The only cysteine in this STAS/SEC14 domain-containing protein from Gammaproteobacteria lay among leucines at one end of the binding site, beside a helix rich in glutamate. The binder was an antibody Fv. All structures and binding outcomes here were computed, and none was measured.

Target: MPTVQIKAQLSFDELQNVVKQFNSSDLERFALFVYQIHAQRKAPSLPRRESELVMKINQKLPSEIQVAYDNLIAKRQTETLNSKECQELLDFTEKVEQFEAKRIEAMTELGGLRQISLTQLMNDLGIKSPAYV

Starting design: VH: DVQLQESGPSLVKPSQTLSLTCSVTGDVKKITRYSWIRKFPGNRLEYMGYVLYTGGVGYNPSLKSRISITRDTSKNQYYLDLNSVTTEDTATYYCANLYRGYWGQGTLVTVSA VL: DIVLTQSPATLSVTPGNSVSLSCRASQSVLAFLHWYQQKSHESPRLLIKAADSRFSGIPSRFSGSGSGTDFTLSINSVETEDFGMYFCQQLYTRLTTFGGGTKLEIK

Predicted structure:
């Protein structure tokens, strides 16, 4: 379908009505675009990709997952885990390791974009190495 | 799914270093801990150690003076180096993720003069 | 080191019968114990996680039980594809150990 350029002024309400008419695919694309702009305004000195990576690096485990994990670790230390809890602890340990791996992957990519080592990047961002179990 | 594949020499001379590579393909982002296990003639399994995606390691104390497990995350490859081998190191070597039960096919390494 | 003692070393069974394999730990491992099957020329296959949790894709004739120091793998109505080696593994300590194995063979 051909497109033409139209110069027009839209109120915020008019823009909202246009966005409501988007199909699911276009709405999803638009949401990501808005989120990118928002992130760039909070860190205007960072390129778009670097802003996305910094956001990924700063994500934390959901607090309910962290609380559940800490409870299972406490029970292991007192040797009161039952079989189901042992299975849950193995599953949670893997999920925590997966979360840290995603952070390291994002840090590695950001280090590549900034042409610095992972160690230097972690120092620049004030990130300590995770504890190993 | 994830596939693990061991590669390296099948014959190593005594006193040399045994070097093996574990190559990982498929949905690799789910796997964060890689272990090396060997099976001796007579079917005895020995856990050798692990490396985490983040770089942490743990080694079997019986091997600690001779073993090094490293990684290259850009290649999704994990490495075993065992120094100063003897004929007692003849075994089938496996790389594995023990959380999910993924094992490589194993590679037989013979240490012989 | 935690020693895992598997018994019997060899178990002969007629297909269709049921069997139990034993794994005993030298100290408590809570329920941090896995069971593996290994057939000739194959890699080990995870059967049971955490003493009693059947791994994905494992037939229901396999079941595990126990905690602490005494563990059992049960196979109801053994099939011809079940013959091979069975190993237990403790994951209680940071560096895990394996049992010596039980060979399941046709009677």
């Amino acid at each position: 379908m051909p497109t033409v350029q139209i110069k027009a002024q839209l109120s915020f309400d008019e823009l909202q009505n246009v966005v409501k008419q988007f199909n699911s695919s276009d709405l999803e694309r638009f949401a990501l675009f808005v989120y990118q702009i928002h992130a760039q305004r909070k860190a205007p000195s960072l390129p778009r990709r670097e802003s996305e990576l910094v956001m990924k690096i700063n994500q934390k485990l959901p607090s309910e997952i962290q609380v559940a994990y800490d409870n299972l670790i406490a029970k292991r230390q007192t040797e009161t885990l039952n079989s189901k809890e042992c299975q849950e602890l193995l599953d949670f340990t893997e999920k925590v390791e997966q979360f840290e791996a995603k952070r390291i992957e994002a840090m590695t990519e950001l280090g590549g974009l900034r042409q610095i080592s992972l160690t230097q990047l972690m120092n620049d961002l004030g990130i300590k190495s995770p504890a190993y179990v | 799914d994830v596939q693990l594949q061991e590669s390296g020499p099948s014959l190593v001379k005594p006193s040399q270093t045994l070097s093996l590579t574990c190559s990982v393909t498929g949905d690799v982002k789910k796997i964060t801990r890689y272990s090396w296990i060997r099976k001796f003639p007579g079917n005895r399994l020995e856990y050798m150690g692990y490396v985490l995606y983040t770089g942490g390691v743990g080694y079997n104390p019986s091997l600690k003076s001779r073993i090094s497990i490293t990684r290259d995350t850009s290649k999704n490859q994990y490495y075993l180096d065992l120094n100063s081998v003897t004929t007692e190191d003849t075994a089938t070597y496996y790389c594995a993720n023990l959380y999910r039960g993924y094992w490589g096919q194993g590679t037989l390494v013979t240490v012989s003069a | 080191d935690i020693v895992l003692t598997q018994s019997p070393a060899t178990l002969s069974v007629t297909p269709g019968n049921s069997v139990s394999l034993s794994c005993r730990a030298s100290q408590s491992v809570l329920a941090f114990l896995h069971w593996y099957q290994q057939k000739s020329h194959e890699s080990p296959r995870l059967l049971i996680k955490a003493a009693d949790s059947r791994f994905s894709g494992i037939p229901s004739r396999f079941s595990g039980s126990g905690s602490g120091t005494d563990f059992t793998l049960s196979i109801n109505s053994v099939e011809t594809e079940d013959f091979g080696m069975y190993f237990c593994q403790q994951l209680y300590t940071r560096l895990t150990t394996f049992g010596g194995g039980t060979k399941l063979e046709i009677k």

Numbering runs sequentially along each chain, without an antibody scheme. Binder residues are marked heavy or light, and unmarked residues belong to the target. Initially, the heavy loops faced E94, E97 and E105, while light F32 rested on L81, C86 and L90. Each step mutated the working design, the best one so far.

## Step 1

For heavy Y53R/light L30Q, predicted binding improved over the start. In CDR-H2, heavy Y53 had rested on A101 and I104; arginine instead formed a salt bridge with E105. In CDR-L1, light Q30 traded packing on L81 for hydrogen bonds to the backbone of R76 and L81. Either polar gain could have helped, and both mutations entered the working design.

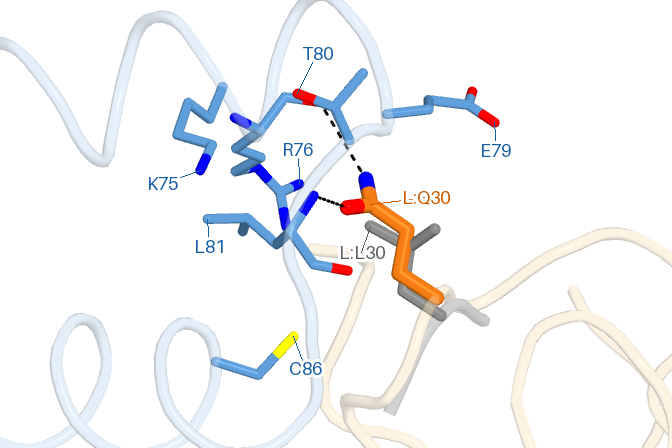
Light L30Q near R76, E79 and L81, with the old side chain gray, the new one orange and target residues blue. Dashes in these pictures mark polar contacts in a single prediction; the text counts only contacts that most of the models share.

## Step 2

The heavy R33S/R100F variant showed reduced predicted binding. Serine in CDR-H1 gave up the salt bridge to E97. Phenylalanine in CDR-H3 still lay against E94 but could not pair with its charge. Removing two positive charges from this acidic face probably explained the decline, and both arginines stayed.

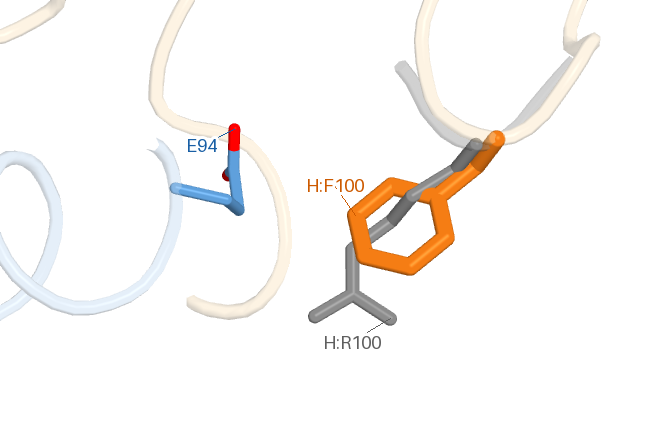
Heavy R100F beside E94.

## Step 3

Following heavy L52Q/light Q30L/light A50H, modelled binding was greatly enhanced. Heavy L52 had only grazed E97 and Y132, whereas glutamine hydrogen-bonded to S129 and the P130 backbone, suiting an exposed loop. The restored light L30 exchanged its backbone hydrogen bonds for packing on L81 and C86. In CDR-L2, light H50 reached L90, where alanine had contacted S83 and Q87.

The pose also shifted, bringing heavy T32 against E100 and A101 and away from Q98. No single mutation could take the credit, and all three were carried forward.

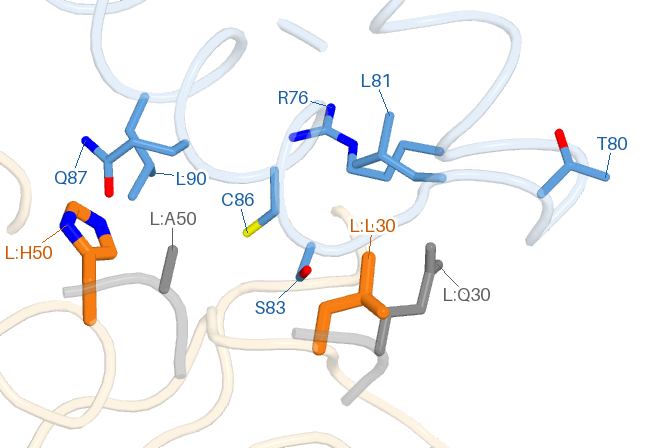
Light Q30L/A50H near R76, L81, S83, C86, Q87 and L90.

## Step 4

Against the working design, heavy Y99G/light R94S likely lost on binding. Heavy Y99 had lain along T93, E94 and E97 and hydrogen-bonded to E94; glycine kept none of this. The salt bridge from neighboring heavy R100 also disappeared. Light R94 had hardly reached Y132 and serine made no lasting contact, so the missing ring seemed the likelier cause. Neither mutation was kept.

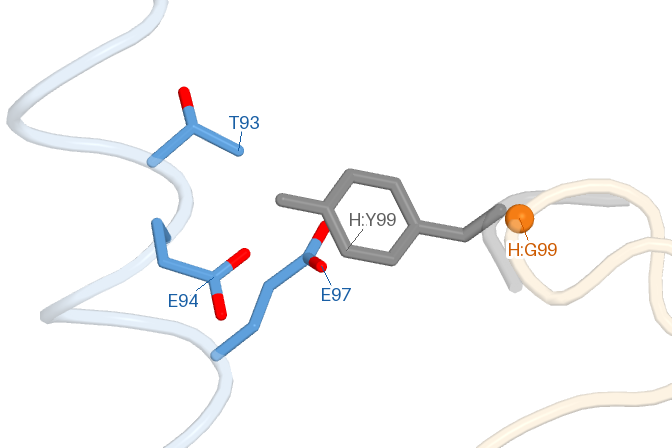
Heavy Y99G against T93, E94 and E97.

## Step 5

Light F32W/R94Y bound less well in the prediction and was set aside. Light W32 retained C86, L89 and L90 but exchanged L81 for R76, which light Y92 stopped packing against. Light Y94 gained contact with V133. The larger indole may have fitted the leucine patch less neatly, though the contacts offered no clear explanation.

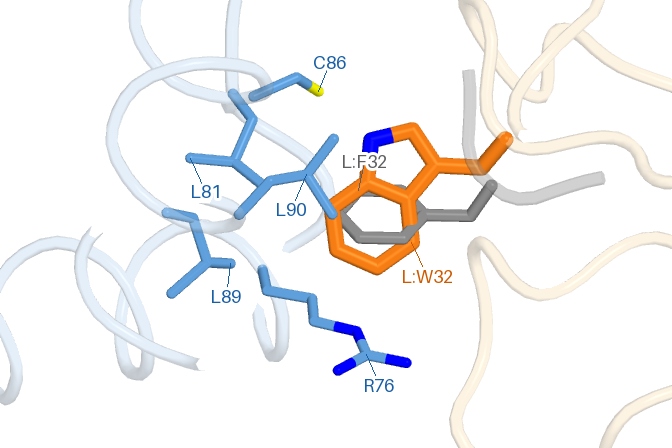
Light F32W among R76, L81, C86, L89 and L90.

## Step 6

With heavy G56Y/light A31K/light F32Y, predicted binding deteriorated sharply. Heavy position 56 lost its backbone hydrogen bond to S129, and heavy Q52 lost its bond to P130, suggesting that tyrosine disturbed CDR-H2. Light K31 merely brushed C86 and Q87. Light Y32 gained R76 but left L81 and L89, perhaps because a hydroxyl suited that nonpolar patch poorly. All were dropped.

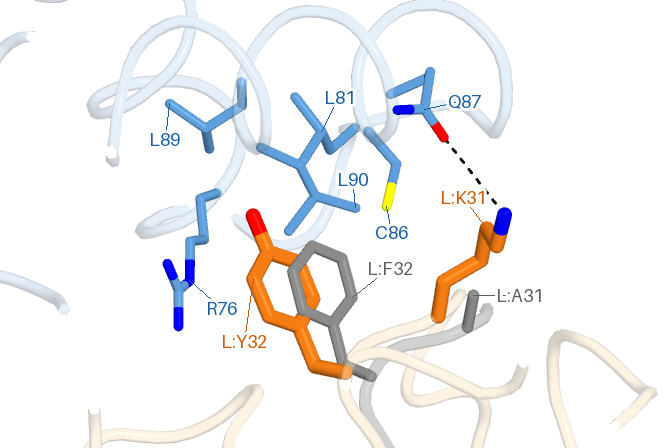
Light A31K/F32Y near R76, L81, C86, Q87, L89 and L90.

## Step 7

The heavy Q52K/heavy R100L/light L30N variant showed much weaker computed binding and was discarded. Heavy K52 did not reproduce the amide's hydrogen bonds to S129 and P130. Heavy L100 lost the E94 salt bridge, and light N30 kept C86 but not L81. The bridge from heavy R53 to E105 went too, so the damage spanned the site.

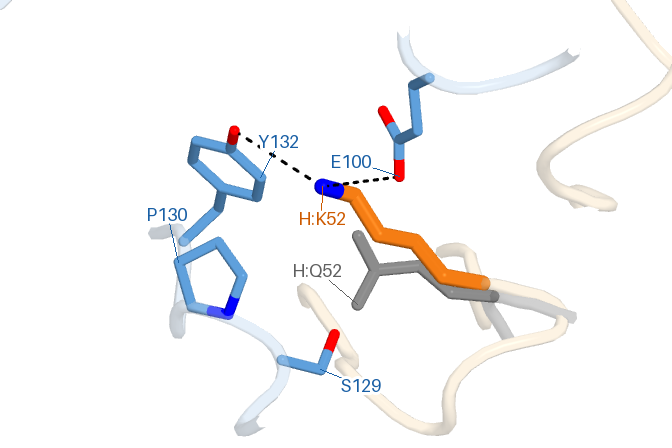
Heavy Q52K near S129, P130 and Y132.

## Step 8

After heavy T54S/Y99L, predicted binding was reduced. Heavy S54 still hydrogen-bonded to S129 and touched M122, but without threonine's methyl group it lost I104 and P130. Heavy L99 retained only E97, with no hydrogen bonds to E94. Both smaller side chains apparently covered too little surface, and the working design stood.

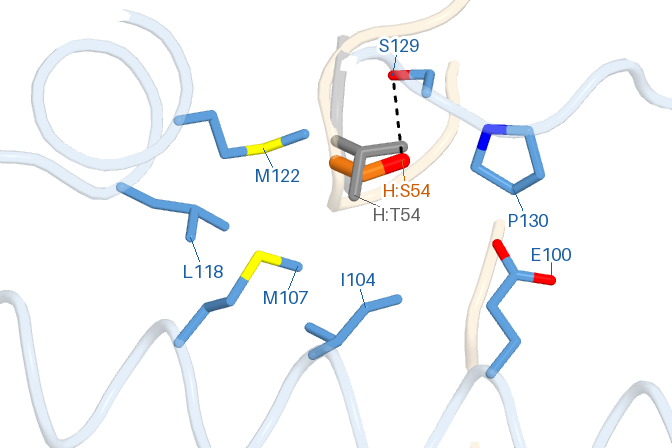
Heavy T54S among I104, M122, S129 and P130.

## Step 9

Heavy Y99W/light Y92K likely tied with the working design on binding. Heavy W99 preserved packing on T93 and E94 and a hydrogen bond to E94, plausibly through its ring NH. In CDR-L3, light K92 gave up packing on R76 and formed a salt bridge with E79. Both may have been tolerated, or one may have offset the other. Neither was adopted.

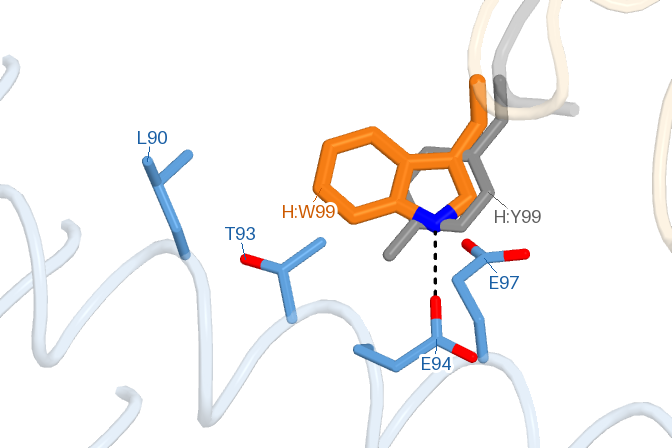
Heavy Y99W beside T93, E94 and E97.

## Step 10

Heavy Q52T/R100Y was predicted to bind far less well. Neither new residue held a steady contact, so the hydrogen bonds to S129 and P130 and the E94 salt bridge vanished. Heavy T54 also came away from S129. Threonine was probably too short to replace glutamine, and tyrosine lacked arginine's charge. The pair was rejected.

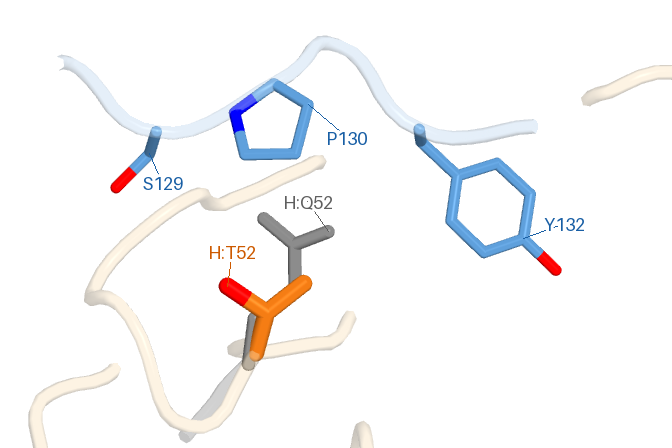
Heavy Q52T facing S129, P130 and Y132.

## Step 11

For heavy K29E/heavy Y99Q/light H50A, modelled binding deteriorated greatly. Heavy K29 had rested against E105; glutamate made no steady contact, possibly through repulsion. Heavy Q99 only skimmed E94 and E97, suggesting that polarity could not replace a ring. Light A50 returned to Q87 and left L90. None was retained.

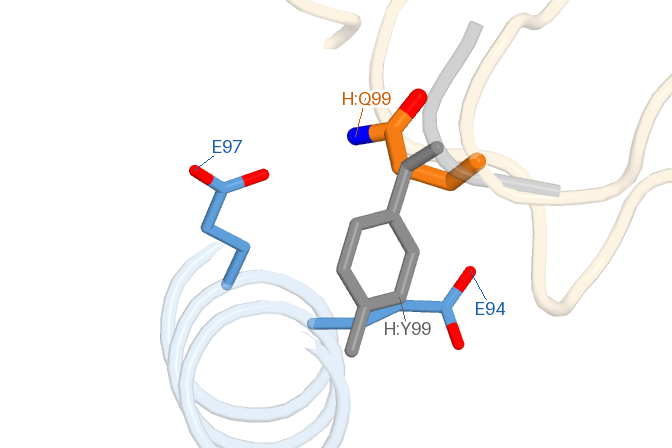
Heavy Y99Q near E94 and E97, with the old binder laid onto the new pose.

## Step 12

The heavy K30I/G55Q variant showed greatly reduced predicted binding and was dropped. Heavy position 30 hardly touched A101 either way, and heavy Q55 added a hydrogen bond to T119. Elsewhere, heavy Y99 lost packing on E94 and light F32 on L89. The contacts did not explain so large a decline; losing a positive charge or a flexible loop glycine may have mattered.

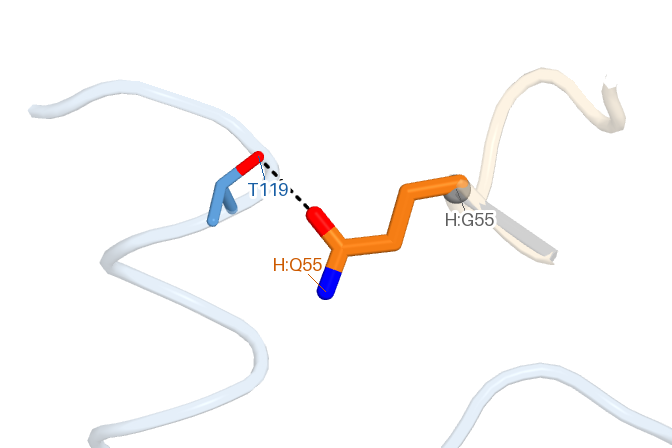
Heavy G55Q beside T119.

## Step 13

Following heavy Y50R/heavy Y99F/light Y92H, computed binding fell steeply. Heavy R50 lost tyrosine's packing on Y132. Heavy F99 still covered T93, E94 and E97 but no longer hydrogen-bonded to E94. Light H92 kept R76, adding a backbone hydrogen bond, and left E79. The hydroxyl of heavy Y99 may have contributed, but its effect was not isolated. All three tyrosines stayed.

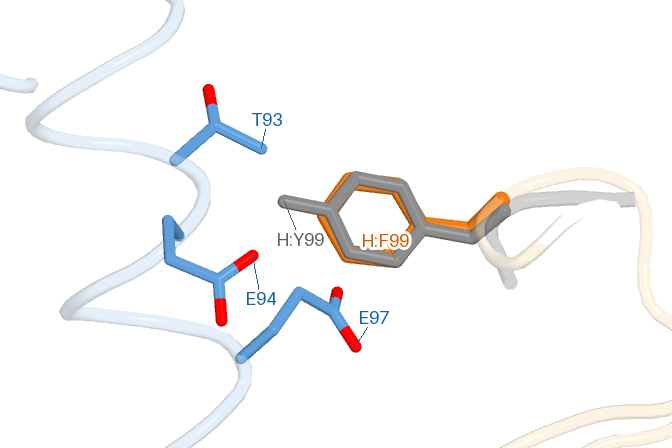
Heavy Y99F against T93, E94 and E97.

## Step 14

Against the working design, heavy T32Y/R33K/Y50L likely lost heavily on binding. No reliable pose emerged, so new contacts could not be read. Heavy T32 had hydrogen-bonded to E97 while nestling against E100, A101 and I104, where tyrosine may have been too bulky. Heavy R33 had paired with E97 and, like heavy Y50, leaned on Y132. The variant was abandoned.

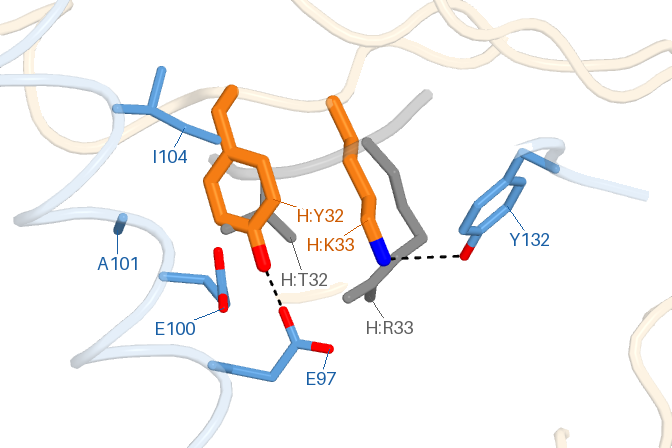
Heavy T32Y/R33K near E97, E100, A101, I104 and Y132.

## Step 15

Heavy T32P/heavy Y99W/light F32G bound far more weakly in the model and was not kept. Heavy P32 retained only E100, and light G32 left the leucine patch entirely. Heavy W99 still hydrogen-bonded to E94 but moved toward Q98 and A101. Since tryptophan had featured in the tie at step 9, the proline and glycine seemed more suspect.

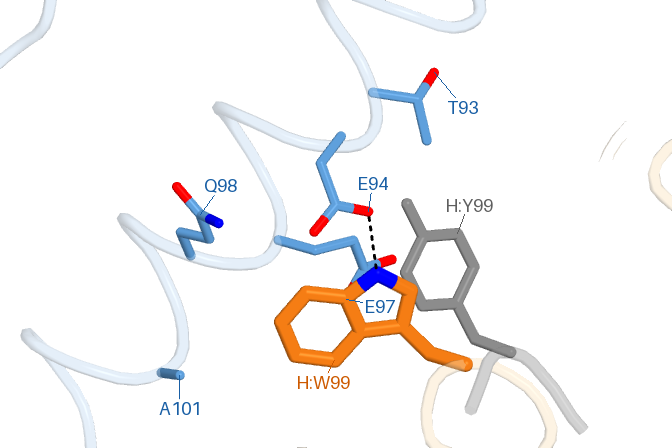
Heavy Y99W among T93, E94, E97, Q98 and A101.

## Step 16

With heavy Y99R/light Y92W, predicted binding declined. Heavy R99 formed salt bridges with E94 and E97 but lost packing on T93 and E94. Light W92 extended to L81, while light L30 lost C86 and light F32 lost L89. The added charge apparently did not make up for the lost packing, and both mutations were dropped.

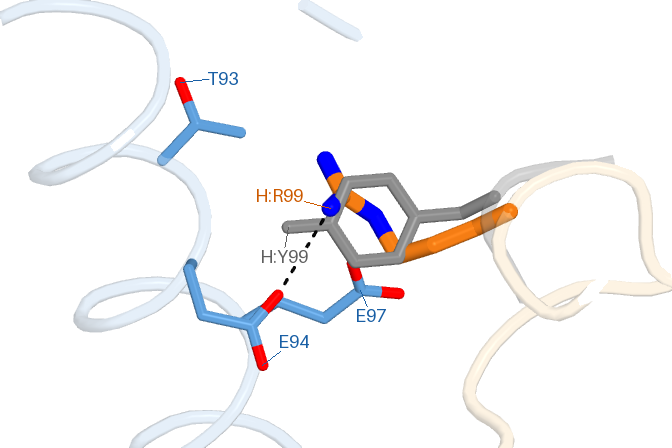
Heavy Y99R facing T93, E94 and E97.

## Step 17

The heavy T32D/light H50D variant showed much poorer predicted binding, and its pose could not be placed with confidence. In the earlier pose, heavy D32 would have faced E97 and E100, while light D50 would have set a charge against nonpolar L90. Repulsion and the cost of burying charge were plausible causes. Neither mutation was kept.

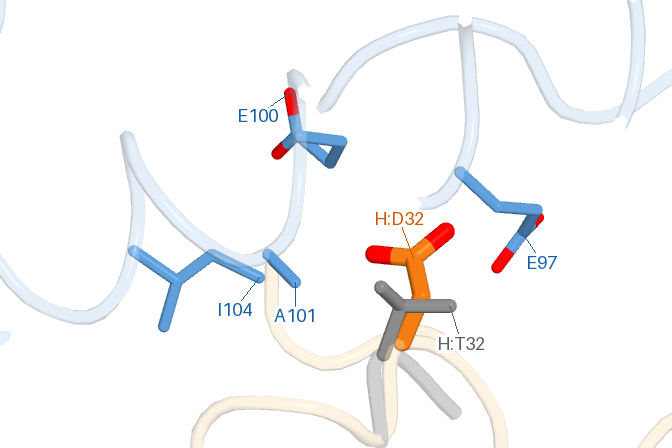
Heavy T32D near E97, E100, A101 and I104, with the variant laid onto the earlier design's pose.

## The resulting design

The best design was the one from step 3, differing from the start by heavy L52Q/heavy Y53R/light A50H. It had a confidently modelled interface and was predicted to bind far better than the start.

Final design: VH: DVQLQESGPSLVKPSQTLSLTCSVTGDVKKITRYSWIRKFPGNRLEYMGYVQRTGGVGYNPSLKSRISITRDTSKNQYYLDLNSVTTEDTATYYCANLYRGYWGQGTLVTVSA VL: DIVLTQSPATLSVTPGNSVSLSCRASQSVLAFLHWYQQKSHESPRLLIKHADSRFSGIPSRFSGSGSGTDFTLSINSVETEDFGMYFCQQLYTRLTTFGGGTKLEIK

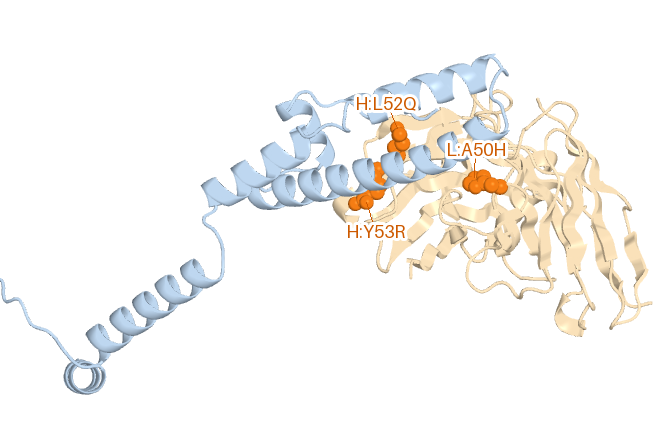
The whole final complex, with the target pale blue, the binder pale orange and side chains that differ from the start as orange spheres.

## What the target wanted

Because mutations always came in groups, these preferences remained inferences. Along the acidic helix, the predictions favored arginines at heavy 33, 53 and 100, paired with E97, E105 and E94. They also favored a small, neutral threonine at heavy 32 and a hydrogen-bonding aromatic at heavy 99, either tyrosine or possibly tryptophan.

At the loop from S129 to Y132, they favored glutamine's reach at heavy 52, threonine's hydroxyl and methyl at heavy 54, and tyrosine at heavy 50. On the patch formed by L81, C86, L89 and L90, they favored leucine at light 30, phenylalanine at light 32 and histidine at light 50.

The predictions argued against adding acidic residues near the glutamates, removing the paired arginines, giving up the ring at heavy 99, resizing light F32, or replacing the glycines at heavy 55 and 56. A new hydrogen bond or salt bridge did not ensure better predicted binding when existing packing was lost.